Designing a minibinder for a Parcubacteria endonuclease

The surface this binder covers spans helices, strands and loops of an endonuclease from the unclassified Parcubacteria group. Lysines and arginines line it, with tyrosines and other polar residues between them. All structures and outcomes here are computed, and none has been measured.

Target sequence, possibly one domain of the protein: MYTVYIIQSVQDNSYYIGQTKNLEKRMAEHNRGLNRSTKSRGPWKLVYQREFSTRKESYKEEQRLKSFKKRSSLERIIHSGVEK

Starting binder, 94 residues: QFKKFKAKLKKAFYLFIFDLFDDFPDADDFLDSIYNNEVDLGDAIIRLFEFIKEKGYDKAAEIAYEFFKEASSSNLSLAELEKLGEEYVKKLKQ

A model of the two together, with the target as the first chain:
Amino acid sequence: MYTVYIIQSVQDNSYYIGQTKNLEKRMAEHNRGLNRSTKSRGPWKLVYQREFSTRKESYKEEQRLKSFKKRSSLERIIHSGVEK
Amino acid sequence: QFKKFKAKLKKAFYLFIFDLFDDFPDADDFLDSIYNNEVDLGDAIIRLFEFIKEKGYDKAAEIAYEFFKEASSSNLSLAELEKLGEEYVKKLKQ
Repeated sequence: MYTVYIIQSVQDNSYYIGQTKNLEKRMAEHNRGLNRSTKSRGPWKLVYQREFSTRKESYKEEQRLKSFKKRSSLERIIHSGVEK
Repeated sequence: QFKKFKAKLKKAFYLFIFDLFDDFPDADDFLDSIYNNEVDLGDAIIRLFEFIKEKGYDKAAEIAYEFFKEASSSNLSLAELEKLGEEYVKKLKQ
């Protein structure tokens, strides 16, 4: 299973979108400052995750989420996933 | 102009290799490595063929080479490149 995830910075409420096969390991890397894009804005909290059976599907969903121009569009997806 | 073309090819590259290696559990760490480290396209292609050679995936190597050759010499859209990649991946299953 491959996971698309969204994390939110506790410092400035910004979002980071990624995909991984090991969400637990990846979250630890973000919060330890090991990722160049996220190291300065920790700590990060997980606000959305969705699992896919293939890496191609996971990648396509990640790209779709990254294409949103408006924060409100992304937040609707985050809120919908949490309410399930 | 060249930046837009390179960005399109990078997306097509990921769509292709994720499709190509869907049934290859030994590739997961490799795919994570090149994707999560934001490797540039040239380096990613080099690492791909080094990995394929190390694992002995000769048919996948041939298919990947022909796809990249056609993709880099084309004026195809990203959607057309994705379809082209899918056609090349089907050859792996023949």

The binder's first helix lies against target Arg55, Lys56, Tyr59 and Lys60. Its second reaches target Tyr2, Gln19, Lys21, Arg26 and Glu62, and its fifth also meets Lys56 and Lys60. Each trial mutates the incumbent, the best binder so far, and only a predicted improvement is carried forward.

1. Problem: Were the binder to carry K11R/F18Y/N36P, how would it fare? Solution: Likely on par with the incumbent. Arg11 and Tyr18 add hydrogen bonds to target Gln63 and Gln19, while Pro36 trades target Arg26 for Tyr59. Binder Tyr35 stops packing against target Tyr59 and Glu62, which may cancel the gains.

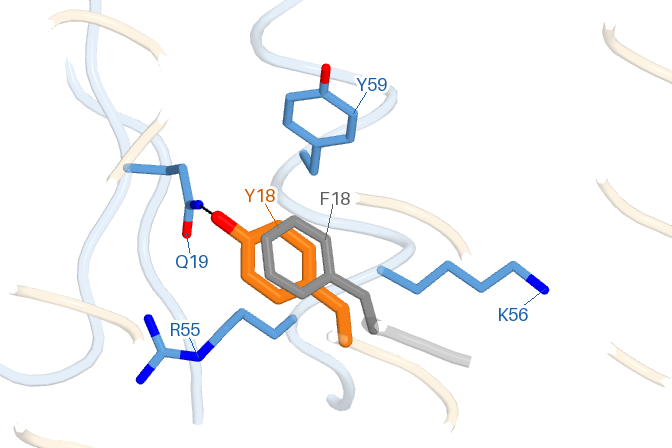
F18Y beside target Gln19, Arg55, Lys56 and Tyr59, with the old side chain gray, the new orange and target residues blue. Each close-up shows one of several predicted models, with close polar atoms joined by dashes; the text counts only contacts that most of the models share.

2. Problem: Is D22K/D28R/D32R a gain, a loss or a wash? Solution: A large predicted loss, with no reliable binding mode. Asp22 lay against target Thr54, Asp28 formed salt bridges with target Lys21 and Arg55, and Asp32 shared Arg55. Positive replacements probably turn attraction into repulsion.

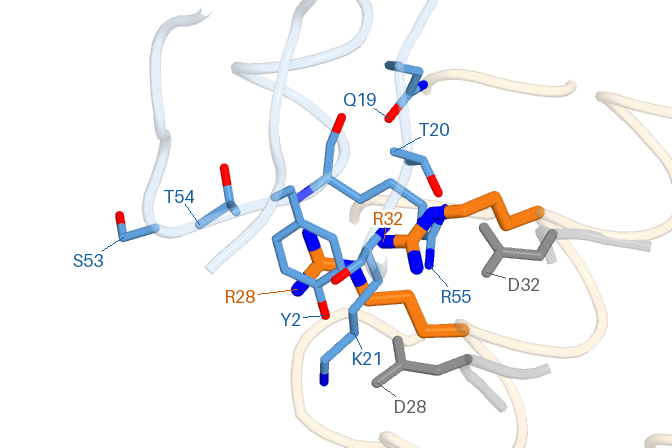
D28R/D32R overlaid on the incumbent's pose, near target Tyr2, Lys21 and Arg55.

3. Problem: What verdict would you give F18N/D19N/E38N? Solution: Very unfavourable in the model, which cannot place the binder with confidence. Asparagine plausibly replaces neither Phe18's broad contact with target Arg55, Lys56 and Tyr59 nor Asp19's charge pairing with Lys56. Glu38's hydrogen bond to target Ser37 is also at stake.

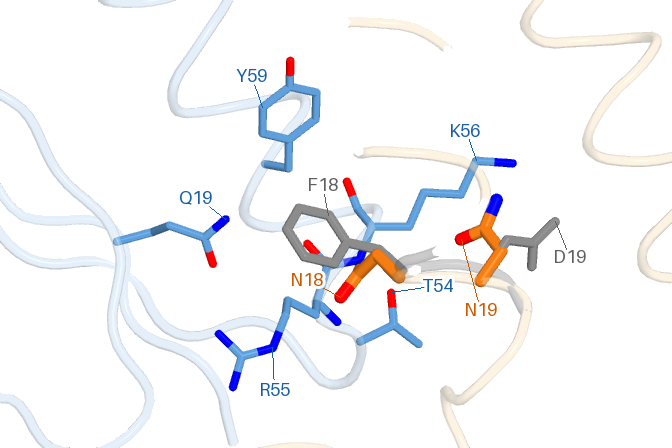
F18N/D19N overlaid on the incumbent's pose, near target Arg55, Lys56 and Tyr59.

4. Problem: What does D19M/E38R/E82H do to target engagement? Solution: It probably weakens it greatly, leaving the pose uncertain. Asp19 and Glu82 both paired with target Lys56, and Glu82 with Lys60 too. Losing those acids may be the cause, though Arg38 also brings positive charge near target Arg36.

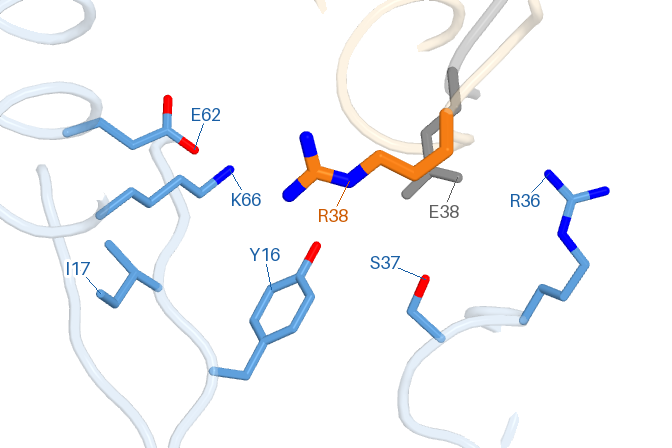
E38R with target Arg36, Ser37 and Glu62.

5. Problem: How would a binder carrying D28N/E86R fare? Solution: Likely worse than the incumbent, with no dependable pose. Asn28 keeps aspartate's shape but lacks the charge that engaged target Lys21 and Arg55. Arg86 reverses the charge of a partner of target Lys56. Either could be responsible.

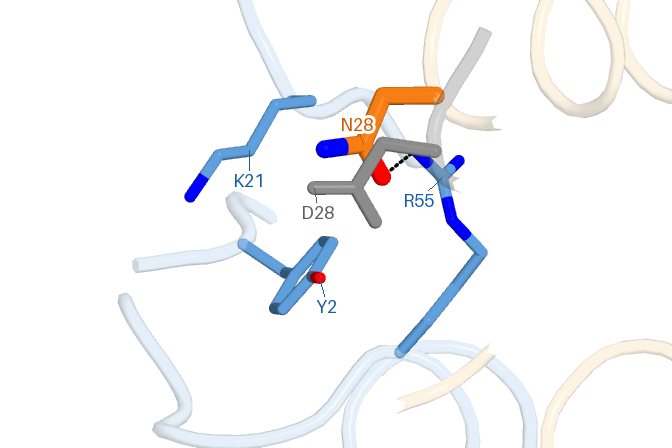
D28N with target Tyr2, Lys21 and Arg55.

6. Problem: Gain, loss or wash for K11I/D19E/L31F/D32R? Solution: A large computed loss, and the docking is unresolved. Lys11 only grazed the target, and Glu19 keeps its charge. Likelier causes are the bulkier Phe31 and positive Arg32, both at positions that contacted target Arg55.

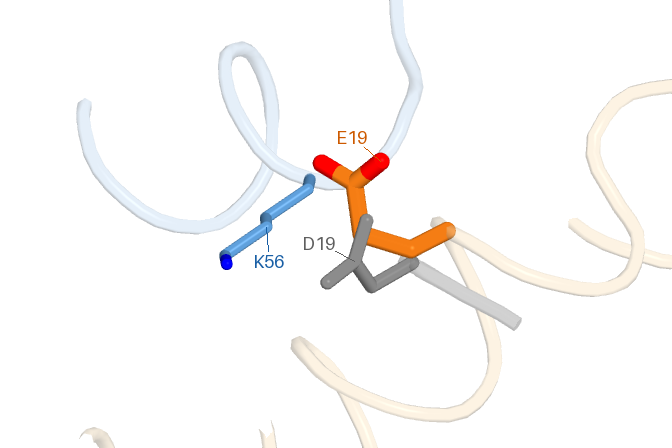
D19E overlaid on the incumbent's pose, beside target Lys56.

7. Problem: What is your verdict on D19E/D32E/N36H? Solution: Favourable; predicted binding goes up, and this becomes the incumbent. Glu19 keeps the salt bridge to target Lys56, and His36 still rests on target Arg26. Glu32 retains target Arg55 while adding Arg26 and hydrogen bonds to Thr20 and the Lys21 backbone. Its longer reach may explain the gain, though it is not tested alone.

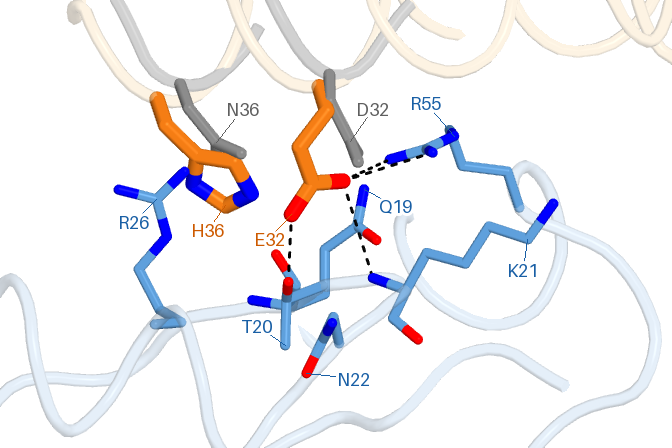
D32E/N36H with target Thr20, Lys21, Arg26 and Arg55.

8. Problem: How does D22E/E82D affect engagement? Solution: It probably strengthens it, so both mutations stay. Loop residue 22, by now only brushing target Thr54, settles against it as glutamate. The shorter Asp82 keeps its salt bridges to target Lys56 and Lys60. Binder Glu32 loses target Arg26, so the contacts explain the gain only partly.

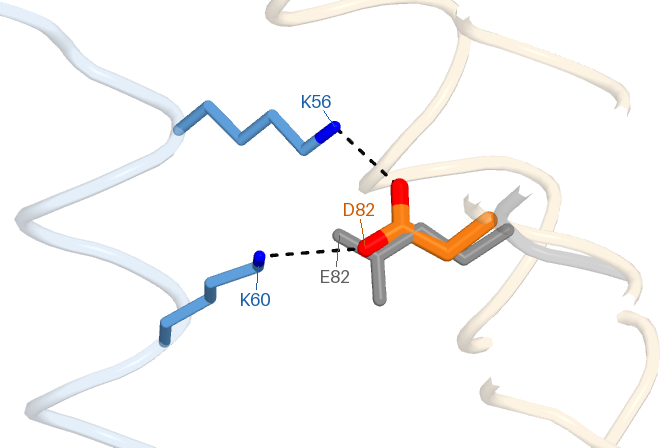
E82D with target Lys56 and Lys60.

9. Problem: How would K11M/E32W/E38D compare with the incumbent? Solution: Likely worse. Met11 meets target Gln63, and Trp32 spreads over target Tyr2, Gln19, Thr20 and Lys21. But Glu32's hydrogen bonds and salt bridge disappear, and the shorter Asp38 lets go of target Ser37. Extra packing seems a poor exchange for these polar links.

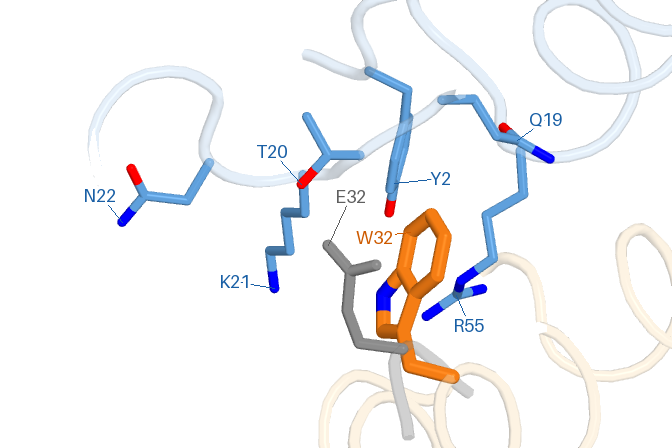
E32W with target Tyr2, Gln19, Thr20 and Lys21.

10. Problem: Is K11V/D29N/H36I/I52M a gain, a loss or a wash? Solution: A predicted gain, giving a new incumbent. Val11 nestles against target Tyr59 and Gln63, which lysine only skimmed, and may supply the benefit. Ile36 keeps target Arg26 but drops histidine's hydrogen bond to the Gln19 backbone, where binder Tyr35 now bonds. Asn29 grazes target Lys21, and Met52 makes no lasting contact.

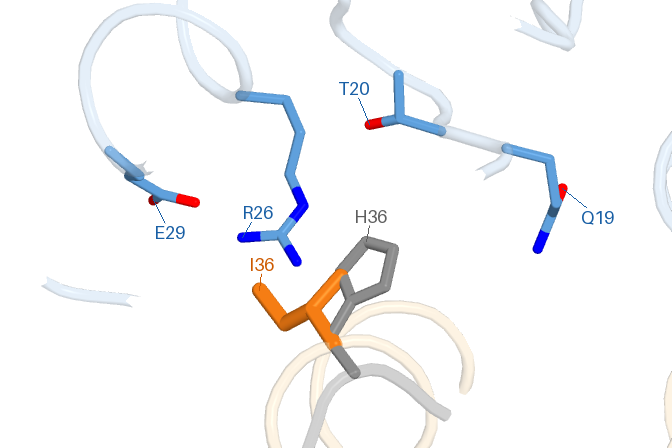
H36I with target Gln19, Thr20 and Arg26.

11. Problem: What verdict does E19Q/E32D/E38A earn? Solution: Unfavourable; modelled binding goes down. Gln19 hydrogen-bonds to target Lys56 but cannot form a salt bridge. Asp32 pairs with target Arg26 and Arg55 yet loses Thr20 and Lys21. Ala38 gives up the links to target Arg36 and Ser37. The cost may well be shared.

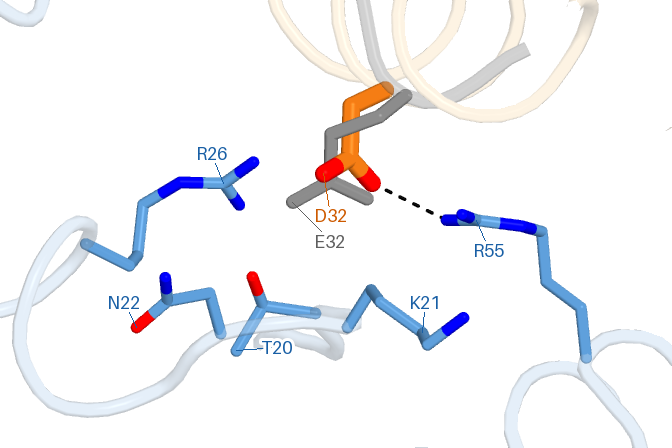
E32D with target Thr20, Lys21, Arg26 and Arg55.

12. Problem: What follows for engagement from I36H/F49L/Y65E? Solution: It is probably far weaker, with no trustworthy pose. Ile36 touched target Arg26, but histidine has served there before. Phe49 and Tyr65, in the binder's third and fourth helices, had no steady target contact, so replacing these aromatics may disturb the binder's own fold.

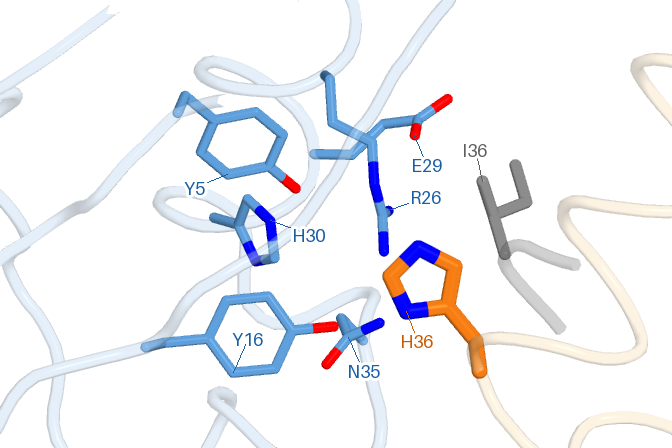
I36H overlaid on the incumbent's pose, near target Arg26, Glu29 and His30.

13. Problem: How would the binder fare with V11I/D28Q/Y35N? Solution: Likely far worse, and its placement becomes uncertain. Ile11 adds only a little bulk by target Tyr59. More plausibly, Gln28 forfeits the salt bridges to target Lys21 and Arg55, and Asn35 is too small to span target Gln19, Tyr59 and Glu62 as tyrosine did.

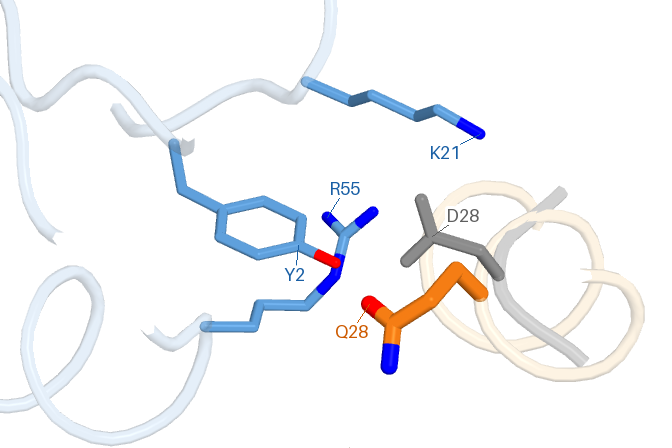
D28Q overlaid on the incumbent's pose, near target Tyr2, Lys21 and Arg55.

14. Problem: Gain, loss or wash for Y14W/I36H/N37S? Solution: A computed gain, and all three carry forward. Trp14 offers target Tyr59 a larger ring. His36 takes back the bond to the target's Gln19 backbone from binder Tyr35 and contacts target Thr20 and Arg26. Binder Ser37 makes no steady contact, but neighbouring Glu38 gains hydrogen bonds to the backbone of target Arg36 and Ser37. The credit cannot be divided.

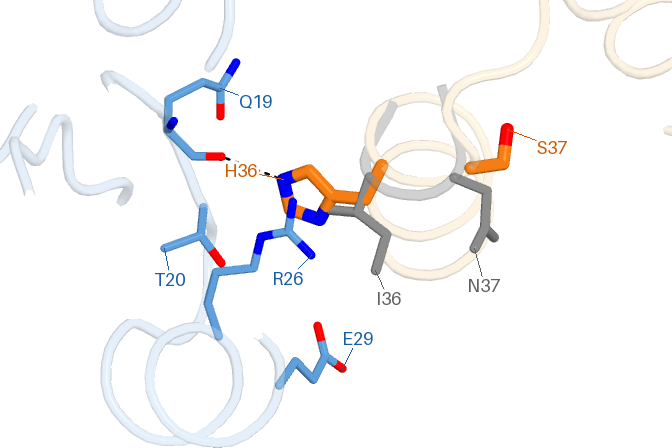
I36H/N37S with target Gln19, Thr20 and Arg26.

15. Problem: How would you judge N29Q/L31F? Solution: Very unfavourable; predicted binding falls sharply. Gln29 loses the hydrogen bond Asn29 has formed with target Lys21. Phe31 presses on target Arg55, which leucine only brushed, but binder Asp28's backbone bond to Arg55 and Val11's contact with target Tyr59 vanish. The ring may shift the binder's seating.

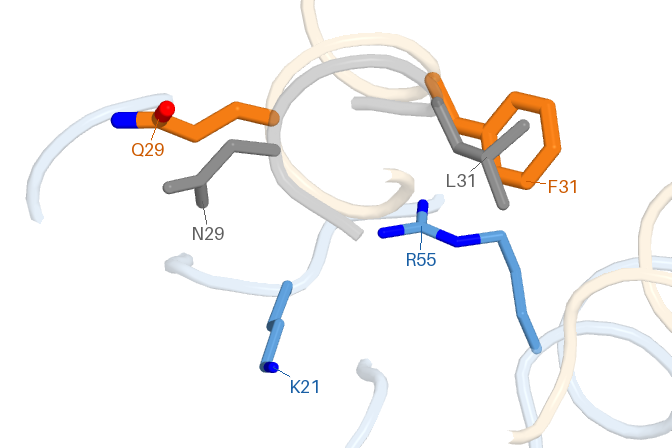
N29Q/L31F with target Lys21 and Arg55.

16. Problem: What does V11A/L31F mean for engagement? Solution: It is probably much weaker. Ala11 loses target Gln63 and scarcely reaches Tyr59. Phe31 makes no steady contact this time, and binder Asp28 again loses its backbone bond to target Arg55. The repeat casts suspicion on Phe31 without isolating it.

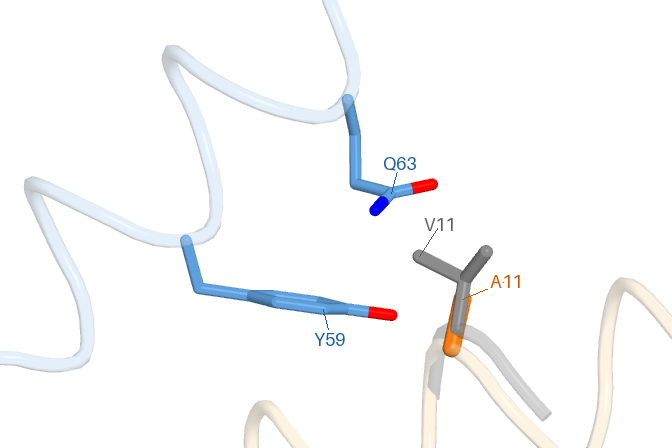
V11A with target Tyr59 and Gln63.

17. Problem: How would F18Q/N29Y/E32D fare against the incumbent? Solution: Likely far worse, with no settled pose. Gln18 removes the ring lying across target Arg55, Lys56 and Tyr59. Tyr29 replaces a small hydrogen-bond partner of target Lys21, and Asp32 shortens the reach toward target Thr20. All three could contribute.

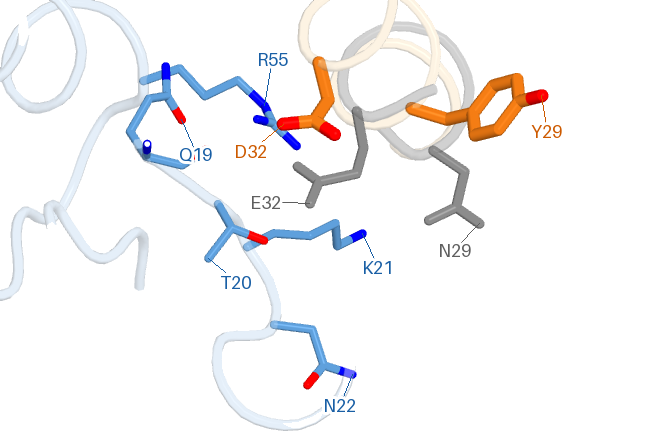
N29Y/E32D overlaid on the incumbent's pose, near target Thr20, Lys21 and Arg55.

18. Problem: Is E19K/L31I/E32K a gain, a loss or a wash? Solution: A large predicted loss, without a credible pose. Lysines replace the acids that paired with target Lys56 and Arg55, probably repelling both. Ile31 alters a marginal contact with Arg55, and its own effect is unknown.

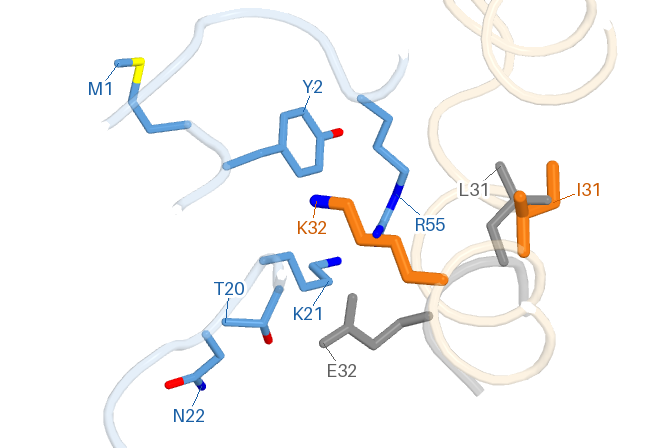
L31I/E32K overlaid on the incumbent's pose, near target Thr20, Lys21 and Arg55.

The best design comes from trial 14 and carries K11V/Y14W/D19E/D22E/D29N/D32E/N36H/N37S/I52M/E82D. It is predicted to bind far better than the start, with a confidently modelled interface.

Final binder: QFKKFKAKLKVAFWLFIFELFEDFPDADNFLESIYHSEVDLGDAIIRLFEFMKEKGYDKAAEIAYEFFKEASSSNLSLAELDKLGEEYVKKLKQ

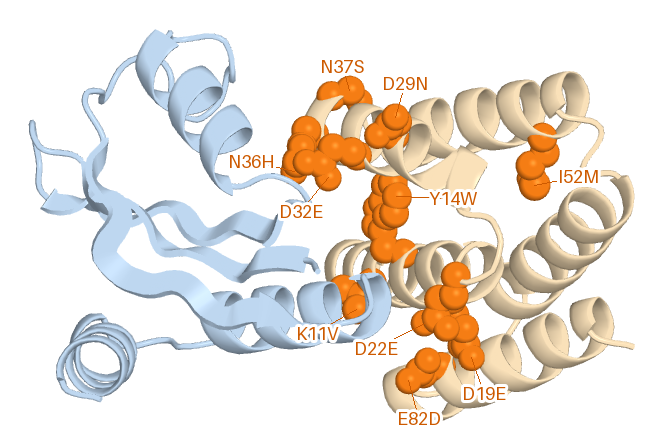
The final complex, with the target pale blue, the binder pale orange and side chains that differ from the start as orange spheres.

The predictions favor acids facing this target's positive charges: binder Glu19, Asp82 and Glu86 around target Lys56, Asp28 between target Lys21 and Arg55, and Glu32, long enough to join target Arg55 to Thr20 and Lys21. They also favor a nonpolar face of binder Val11, Trp14, Leu15 and Phe18 against target Tyr59, with binder Tyr35 reaching across to target Glu62. At the edges, binder Glu22 meets target Thr54, Asn29 bonds to Lys21, His36 to the Gln19 backbone, and Glu38 to the Arg36–Ser37 loop.

Mutations always come in groups here, so individual preferences remain inferences. The predictions argue against neutralising or reversing the interface acids, swapping binder Phe18 or Tyr35 for amides, putting phenylalanine at binder position 31, or replacing binder Phe49 and Tyr65 together merely because they sit away from the target.